# Mutating a minibinder against a sigma-70 factor

The target is a sigma-70 family RNA polymerase sigma factor from the Terrabacteria group.

Target sequence: MGVRLPAFQTLVDAHWRDVARLAHALAGPVDGDDVAQQAWTQALAAYPSLRSSTNLRGWLLTITHRCAMDVHRGRARRAVPHDDPAALTSGPAAPAADATLPDGPLWSSVAALPPRQREAVVLKYVADLDHPTIAAALGTSPAMSRRLVSDALATLRKDLP

Starting binder: MIEKLLKIFEEYDPEDFLRGMIRGLELLVEIHFSPEQLEELKEEVKKEWSNFTEEQKEYIRNSFRGQIDLSE

Predicted complex (target, then binder):
């Protein structure tokens, strides 16, 4: 039996902080707002066709992760300018992998994790996704998703005072 | 182990320490206890359930979502 979908604005009101939080955790302060905006645009376009409302939050956060990865890929591809000679700089812009999330010793340690481990931890604990879903998002297996999280936790345990 | 768990709860501040993390308590608990300690802790929590305050019960539910049968 299908569940009636709420008005899209209701979804925005309920989840805008979670989308913003994940977007900034994955893409950093420079790209986070753009990622969040892209996620809402894509969600709005897809919402009328959605077949189930059993996990709208998870659905939104999966879109948000995809948008964050698309932004990272776009930045990597733009490392070679099209026809803009003024884009030559003394060094490539580093990816904003060290997002400035809310203060705290734990969050600083999470932000310092190797990129795949940080993504897995953020998807598990900020996005609240299960390992099969994290694995699909990362292009890997559920076993590797569990390993990425386990390795991250071991590193975080070492960093505790 | 219950005393260490309760200390984590006393120092936890969702506005300051783990802002931005939905499952911040779960992460904190999982980095403070090894997997073996977590299994023992879950059993201790079940035995002492009635002795916790409502706030502590809420934090425990958030720390062990779906991992502890508290229907008893």
């Amino acid at each position: 039996m299908g569940v009636r979908l709420p008005a899209f604005q209701t979804l925005v009101d309920a989840h805008w902080r979670d989308v913003a939080r994940l977007a900034h955790a994955l893409a950093g302060p420079v790209d986070g707002d753009d990622v969040a905006q892209q996620a809402w645009t894509q969600a709005l376009a897809a919402y009328p066709s959605l077949r189930s409302s059993t996990n709208l939050r998870g659905w939104l956060l999966t879109i948000t992760h995809r948008c964050a990865m698309d932004v990272h890929r776009g930045r990597a591809r733009r490392a070679v300018p099209h026809d803009d000679p003024a884009a030559l700089t003394s060094g490539p812009a580093a990816p904003a992998a060290d997002a400035t999330l809310p203060d705290g010793p734990l969050w600083s340690s999470v932000a310092a994790l190797p990129p795949r481990q940080r993504e897995a931890v953020v998807l598990k604990y900020v996005a609240d996704l299960d390992h099969p879903t994290i694995a699909a998002a990362l292009g890997t297996s559920p076993a590797m998703s569990r390993r990425l999280v386990s390795d991250a936790l071991a590193t975080l345990r070492k960093d505790l005072p | 182990m219950i005393e260490k768990l309760l200390k984590i709860f006393e120092e936890y501040d969702p506005e300051d320490f783990l802002r931005g993390m939905i499952r911040g308590l779960e992460l904190l608990v999982e980095i403070h206890f090894s997997p073996e300690q977590l299994e023992e802790l879950k059993e201790e929590v079940k035995k002492e359930w009635s002795n916790f305050t409502e706030e502590q019960k809420e934090y425990i539910r958030n720390s062990f979502r779906g991992q502890i049968d508290l229907s008893e």

All structures here are computed, and each outcome is a prediction based on the modelled interface, not a measurement.

1. Q: Is S to A at position 63 predicted to favour binding? A: Yes, and this variant becomes the parent. Neither side chain makes steady contact with the target from this spot in the binder's fourth helix. Alanine suits helices better than serine, so the benefit may be indirect.

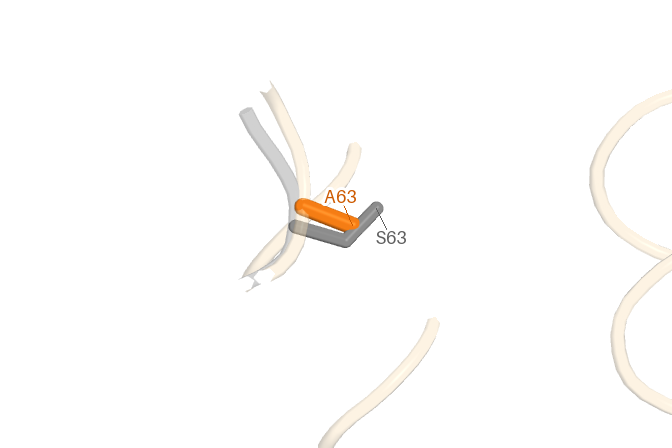
S to A at position 63, with no target residue near enough to draw; close-ups show old side chains in gray, new ones in orange and target residues in blue. Here and below, any dashes link polar atoms that lie close in one sampled model; the text goes by what most predictions agree on, which may be fewer bonds.

2. Q: If we swap in R to G at position 19 and E to H at position 30, does the predicted hold change? A: Yes, it weakens, so the parent stays. Glycine gives up the loop arginine's contact with target P102. In the second helix, histidine keeps glutamate's hydrogen bonds to target Y125 and R157 but stops packing against Y125. The binder also shifts, and either mutation could be responsible.

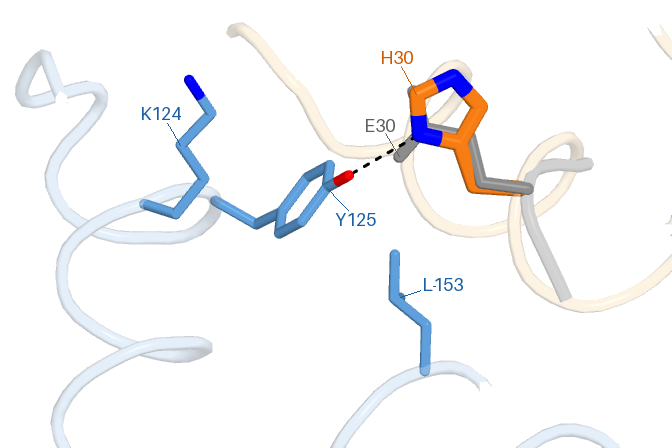
E to H at position 30, with target K124, Y125 and L153.

3. Q: Briefly: E to H at position 30 alone, and predicted binding? A: It impairs it, and is dropped. Histidine reproduces glutamate's contacts with target Y125, L153 and R157, so these don't explain the decline. Farther away, binder I22 loses touch with target R21.

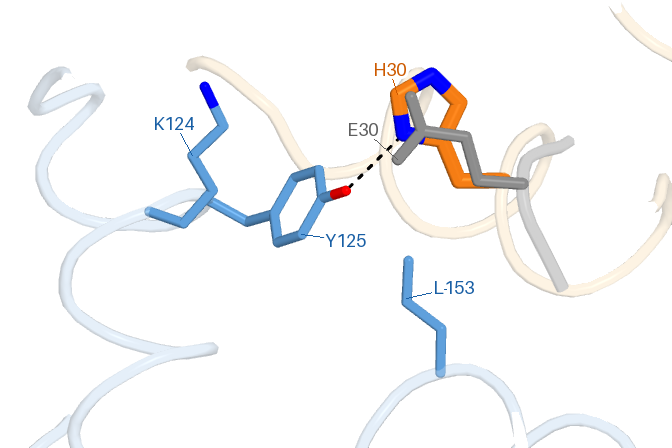
E to H at position 30, beside target K124, Y125 and L153.

4. Q: Do R to I at position 23 and E to M at position 26 make the modelled binder less effective? A: Yes, far less, and both are discarded. In the parent, both residues lie against target Y125, while R23 also hydrogen-bonds to its backbone and touches D128. The variant has no reliable placement. Two greasy side chains may suit this partly polar patch poorly.

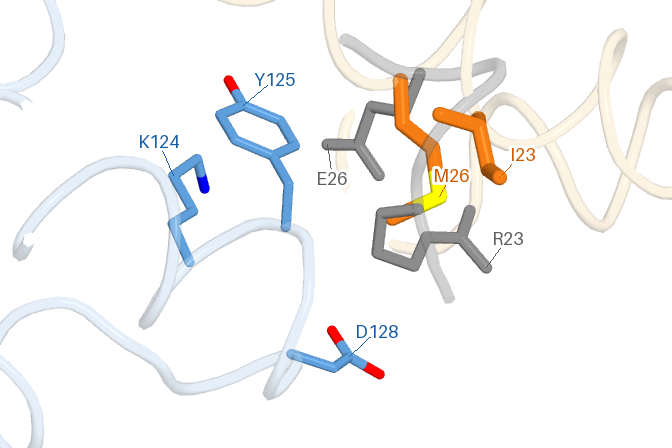
R to I at position 23 and E to M at position 26, overlaid on the parent's pose, with target K124, Y125 and D128.

5. Q: Could E to P at position 26 be a favourable change? A: No, it is predicted to be strongly unfavourable, and the parent stays. Binder E26 rests on target Y125 from the second helix, whereas the proline variant finds no convincing pose. Losing glutamate may be the problem, perhaps compounded by proline's tendency to disrupt helices.

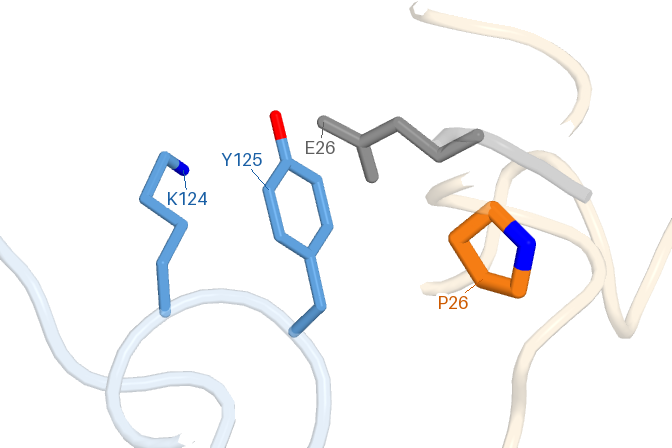
E to P at position 26, with target K124 and Y125.

6. Q: With I to D at position 31, is the binder expected to hold on differently? A: Yes, it loses much of its hold, so isoleucine stays. From the second helix, I31 nestles against target L106, L156 and L160. With aspartate, the binder cannot be placed confidently, probably because burying a charge among leucines is costly.

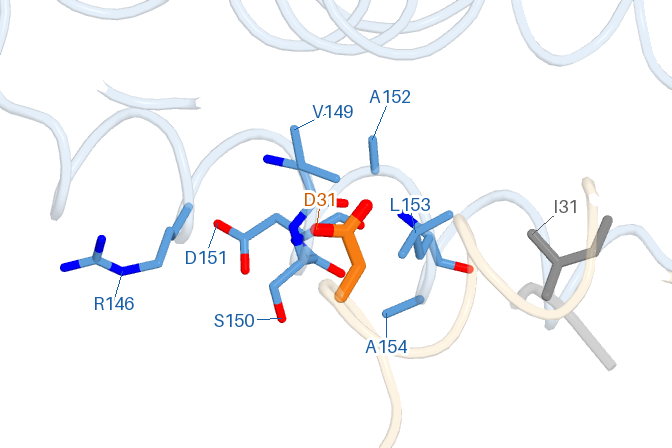
I to D at position 31, overlaid on the parent's pose, with target residues including V149, S150 and L153.

7. Q: In short, what does E to R at position 26 do to predicted binding? A: It badly impairs it and is set aside. Glutamate's contact with target Y125 gives way to an uncertain pose. Arginine is comfortable in helices, so this result and the proline one together suggest that glutamate itself matters, perhaps for its negative charge near target K124.

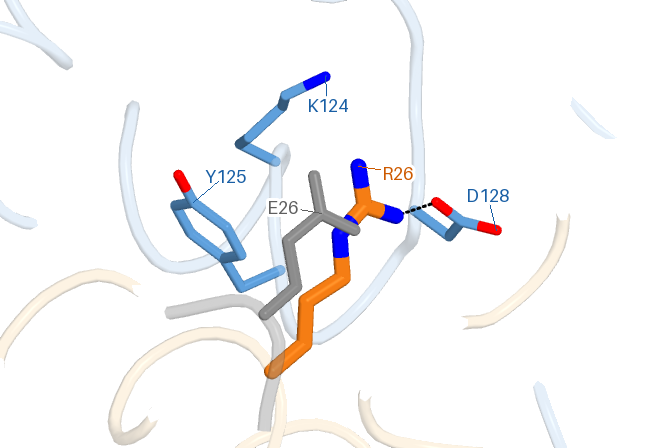
E to R at position 26, with target K124, Y125 and D128.

8. Q: Do L to P at position 18 and R to G at position 19 reduce predicted binding? A: No, they improve it, giving a new parent. Neither new loop residue touches the target steadily, and arginine's contact with target P102 disappears. However, binder F17 takes over from binder M21 against target W107. A stiff proline beside a flexible glycine may reshape the loop usefully, though their contributions can't be separated.

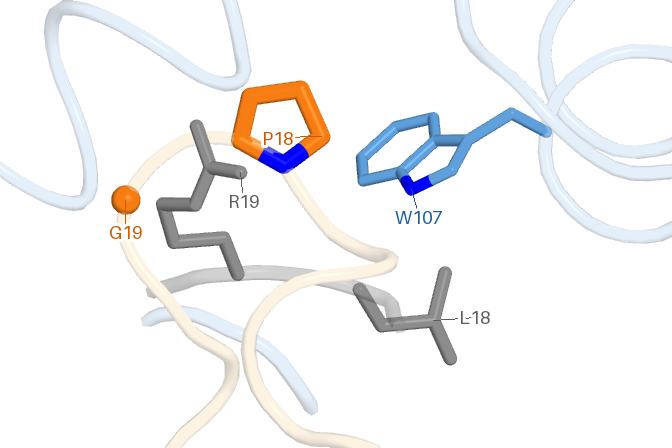
L to P at position 18 and R to G at position 19, with the old binder overlaid on the new pose and target W107 drawn.

9. Q: Is E to H at position 30 predicted to be favourable in this parent? A: No, it is unfavourable and is left out. Histidine keeps glutamate's contacts and adds packing against target Y125. Meanwhile, binder I22 loses its backbone hydrogen bond to Y125 and its contact with target D128, which may offset the gain.

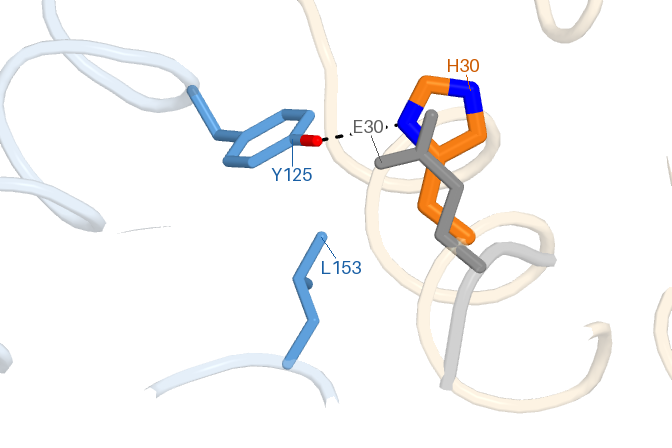
E to H at position 30, with target Y125 and L153.

10. Q: If we introduce I to D at position 31 and R to K at position 65, does the modelled grip change? A: Yes, it is far weaker, and the parent stays. Binder I31 normally meets the target's leucines, while R65, in a loop, forms a salt bridge with target D128. No dependable pose remains. Aspartate was very damaging alone, so this says little about lysine.

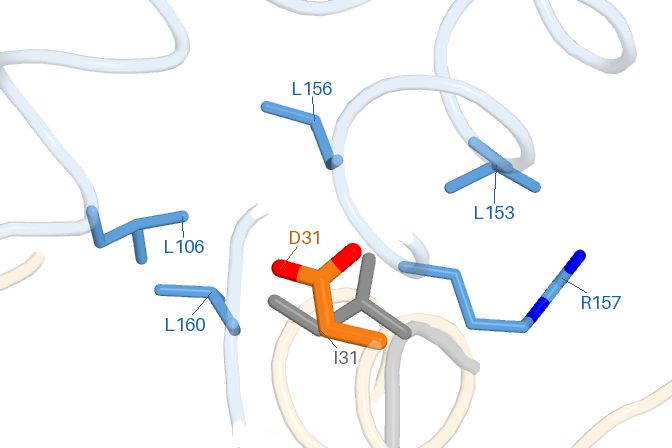
I to D at position 31, overlaid on the parent's pose, with target L106, L153, L156, R157 and L160.

11. Q: Briefly: D to F at position 16 with L to I at position 27, and predicted binding? A: They impair it, and neither is kept. Loop position 16 only grazes the target with either side chain. In the second helix, isoleucine keeps leucine's contact with target Y125 and adds L153. The cost may lie in the loop, where binder F17 leaves target W107 and binder G20 loses its hydrogen bond to target R21.

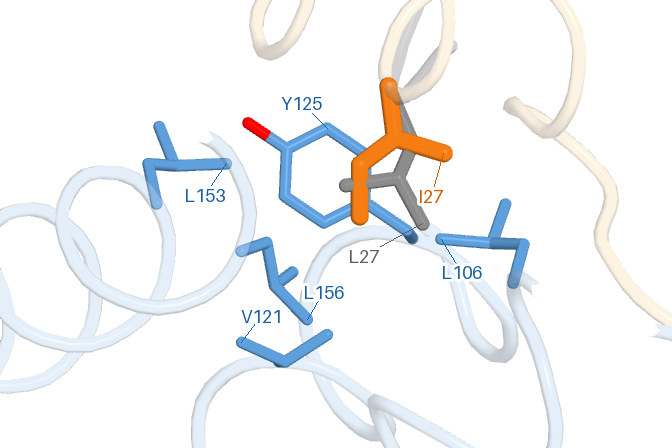
L to I at position 27, with target L106, V121, Y125, L153 and L156.

12. Q: Do P to L at position 18 and M to D at position 21 leave the modelled binder less effective? A: Yes, much less, so both are dropped. Leucine gains a contact with target V126. Aspartate abandons methionine's packing on target Y125 and V126 for a salt bridge with target R21, and the binder shifts. The new charge pair seems a poor trade for hydrophobic contact, though either mutation may contribute.

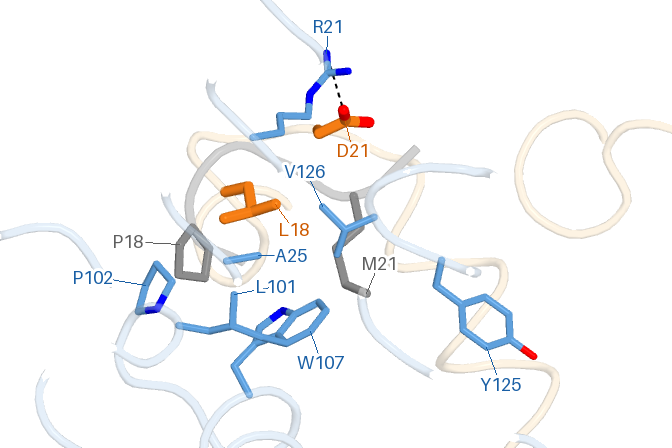
P to L at position 18 and M to D at position 21, with target residues including R21, W107, Y125 and V126.

13. Q: Would R to K at position 23 and F to Y at position 33 be favourable? A: No, the prediction is much worse, and the parent stays. Lysine still touches target Y125 and D128, but the backbone hydrogen bond to Y125 is gone. In the loop after the second helix, position 33 loses its backbone hydrogen bond to target R157. These conservative swaps may loosen both attachment points.

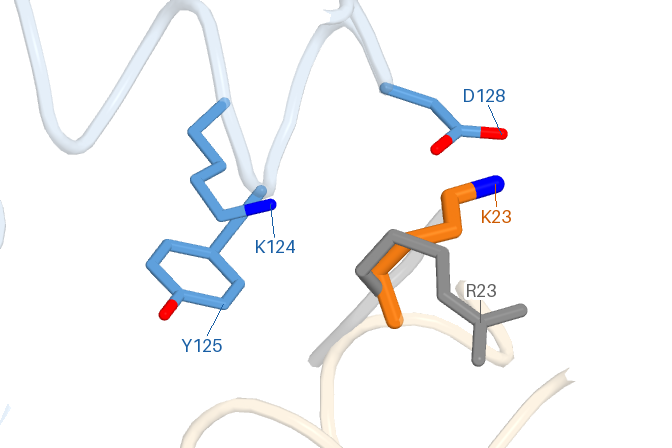
R to K at position 23, with target K124, Y125 and D128.

14. Q: With F to W at position 17 and E to V at position 30, does the predicted hold differ? A: Yes, it slips, and neither is carried forward. In the loop, tryptophan keeps phenylalanine's contact with target W107 and trades L106 for L101, P102 and V126. Valine cannot make glutamate's side-chain hydrogen bond to target Y125, a loss that may outweigh the broader packing.

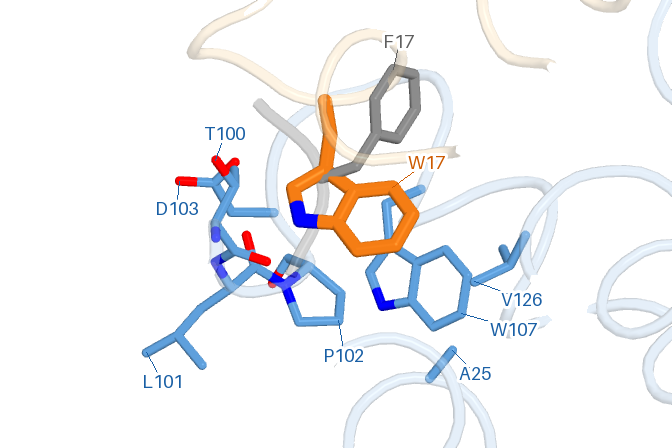
F to W at position 17, with target residues including L101, P102, W107 and V126.

15. Q: H to W at position 32 and predicted binding? A: Worse, so the parent stays. Histidine in the second helix has no steady target contact, while tryptophan reaches target L160 and P161. Binder L27 and L28 also gain contact with target L106. These additions don't account for the decline.

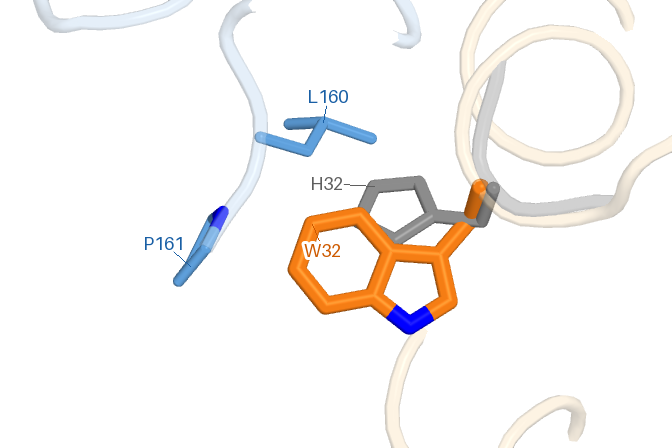
H to W at position 32, with target L160 and P161.

16. Q: Do R to Y at position 23 and F to Y at position 33 weaken predicted binding? A: Yes, greatly, and both are discarded. Binder Y23 leaves target Y125 to hydrogen-bond with target R21, while position 33 loses its backbone bond to target R157. The pose shifts, taking binder M21 off target Y125 and V126 and bringing binder E26 near the like-charged target D128. Both effects plausibly hurt.

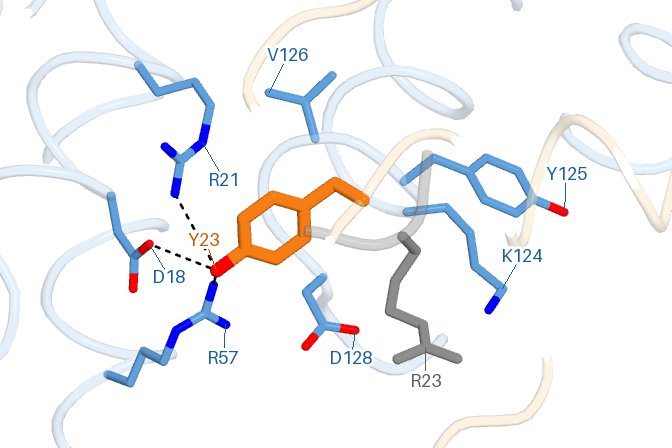
R to Y at position 23, with target residues including R21, Y125, V126 and D128.

17. Q: Are E to H at position 30 and H to W at position 32 favourable together? A: Yes, predicted binding improves, and this becomes the parent. Binder H30 keeps the hydrogen bond to target Y125 and adds packing against it, while W32 now lies on target R157 and L160. Binder I22 and R23 lose their backbone bonds to Y125, but binder G19 gains one to target D98, and binder P18 meets target R21 and L101. Each mutation alone hurt the same parent, so the gain appears to need both.

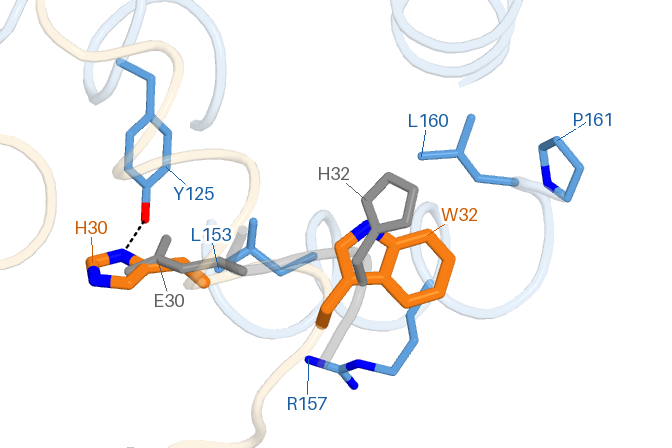
E to H at position 30 and H to W at position 32, with target Y125, L153, R157, L160 and P161.

18. Q: If we now swap in R to K at position 23 and F to Y at position 33, does the modelled hold change? A: Yes, it drops sharply, and the parent stays. Lysine keeps arginine's contacts and hydrogen-bonds to the backbone of target V126, but sits near target R21 and R57, which may repel it. Tyrosine loses phenylalanine's faint contact with target R157. Neither mutation is isolated.

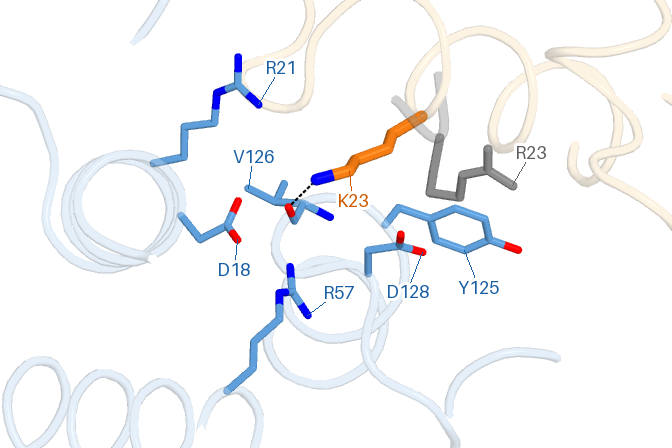
R to K at position 23, with target D18, R21, R57, Y125, V126 and D128.

19. Q: Briefly: M to F at position 21 with I to R at position 31, and predicted binding? A: They severely impair it and are dropped. Phenylalanine keeps methionine's contacts and adds target L106 and V110. Arginine hydrogen-bonds to the backbone of target L156 but stops packing on R157, and the pose shifts. As with aspartate, a charge among the target's leucines is a likely culprit, though phenylalanine may share the blame.

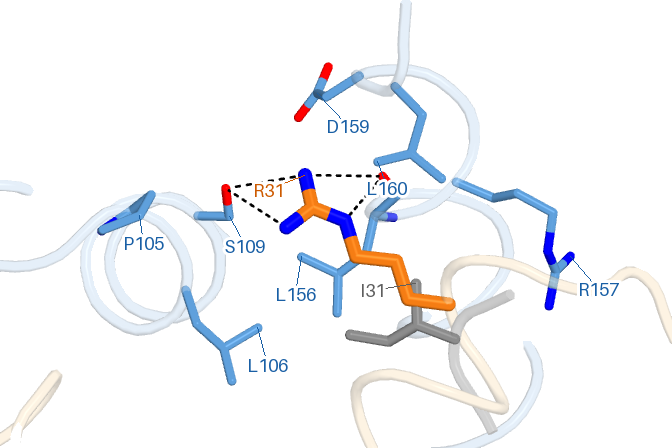
I to R at position 31, with target residues including L106, L156, R157 and L160.

The best design is variant 17, which has a confidently modelled interface and is predicted to bind far better than the start. It carries L to P at position 18, R to G at 19, E to H at 30, H to W at 32 and S to A at 63.

Final binder: MIEKLLKIFEEYDPEDFPGGMIRGLELLVHIWFSPEQLEELKEEVKKEWSNFTEEQKEYIRNAFRGQIDLSE

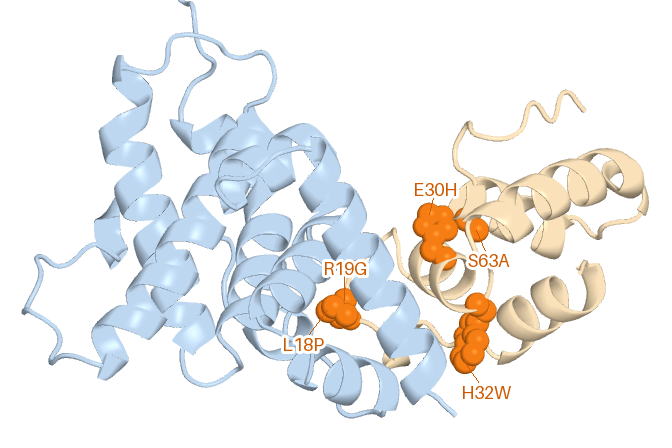
The final complex, with the target in pale blue, the binder in pale orange and side chains that differ from the start as orange spheres.

So what does this target want? The predictions favour hydrophobic side chains on its greasy patches: binder F17 and M21 around target L106, W107 and V126, and binder I31 against target L156 and L160. Proline and glycine at binder positions 18 and 19 suit a loop whose backbone hydrogen-bonds to target R21, D98 and W107.

Target Y125 is the hub, met by binder M21, R23, E26, L27 and H30. The models favour glutamate at 26 and a hydrogen-bonding side chain at 30, with histidine preferred only alongside tryptophan at 32. They also favour keeping binder R23 and R65 by target D128, and phenylalanine at 33, although those positions were only changed alongside others.

The predictions argue against a charge at 31, proline or arginine at 26, and probably aspartate at 21. Extra contacts alone are no guarantee of a better predicted binder.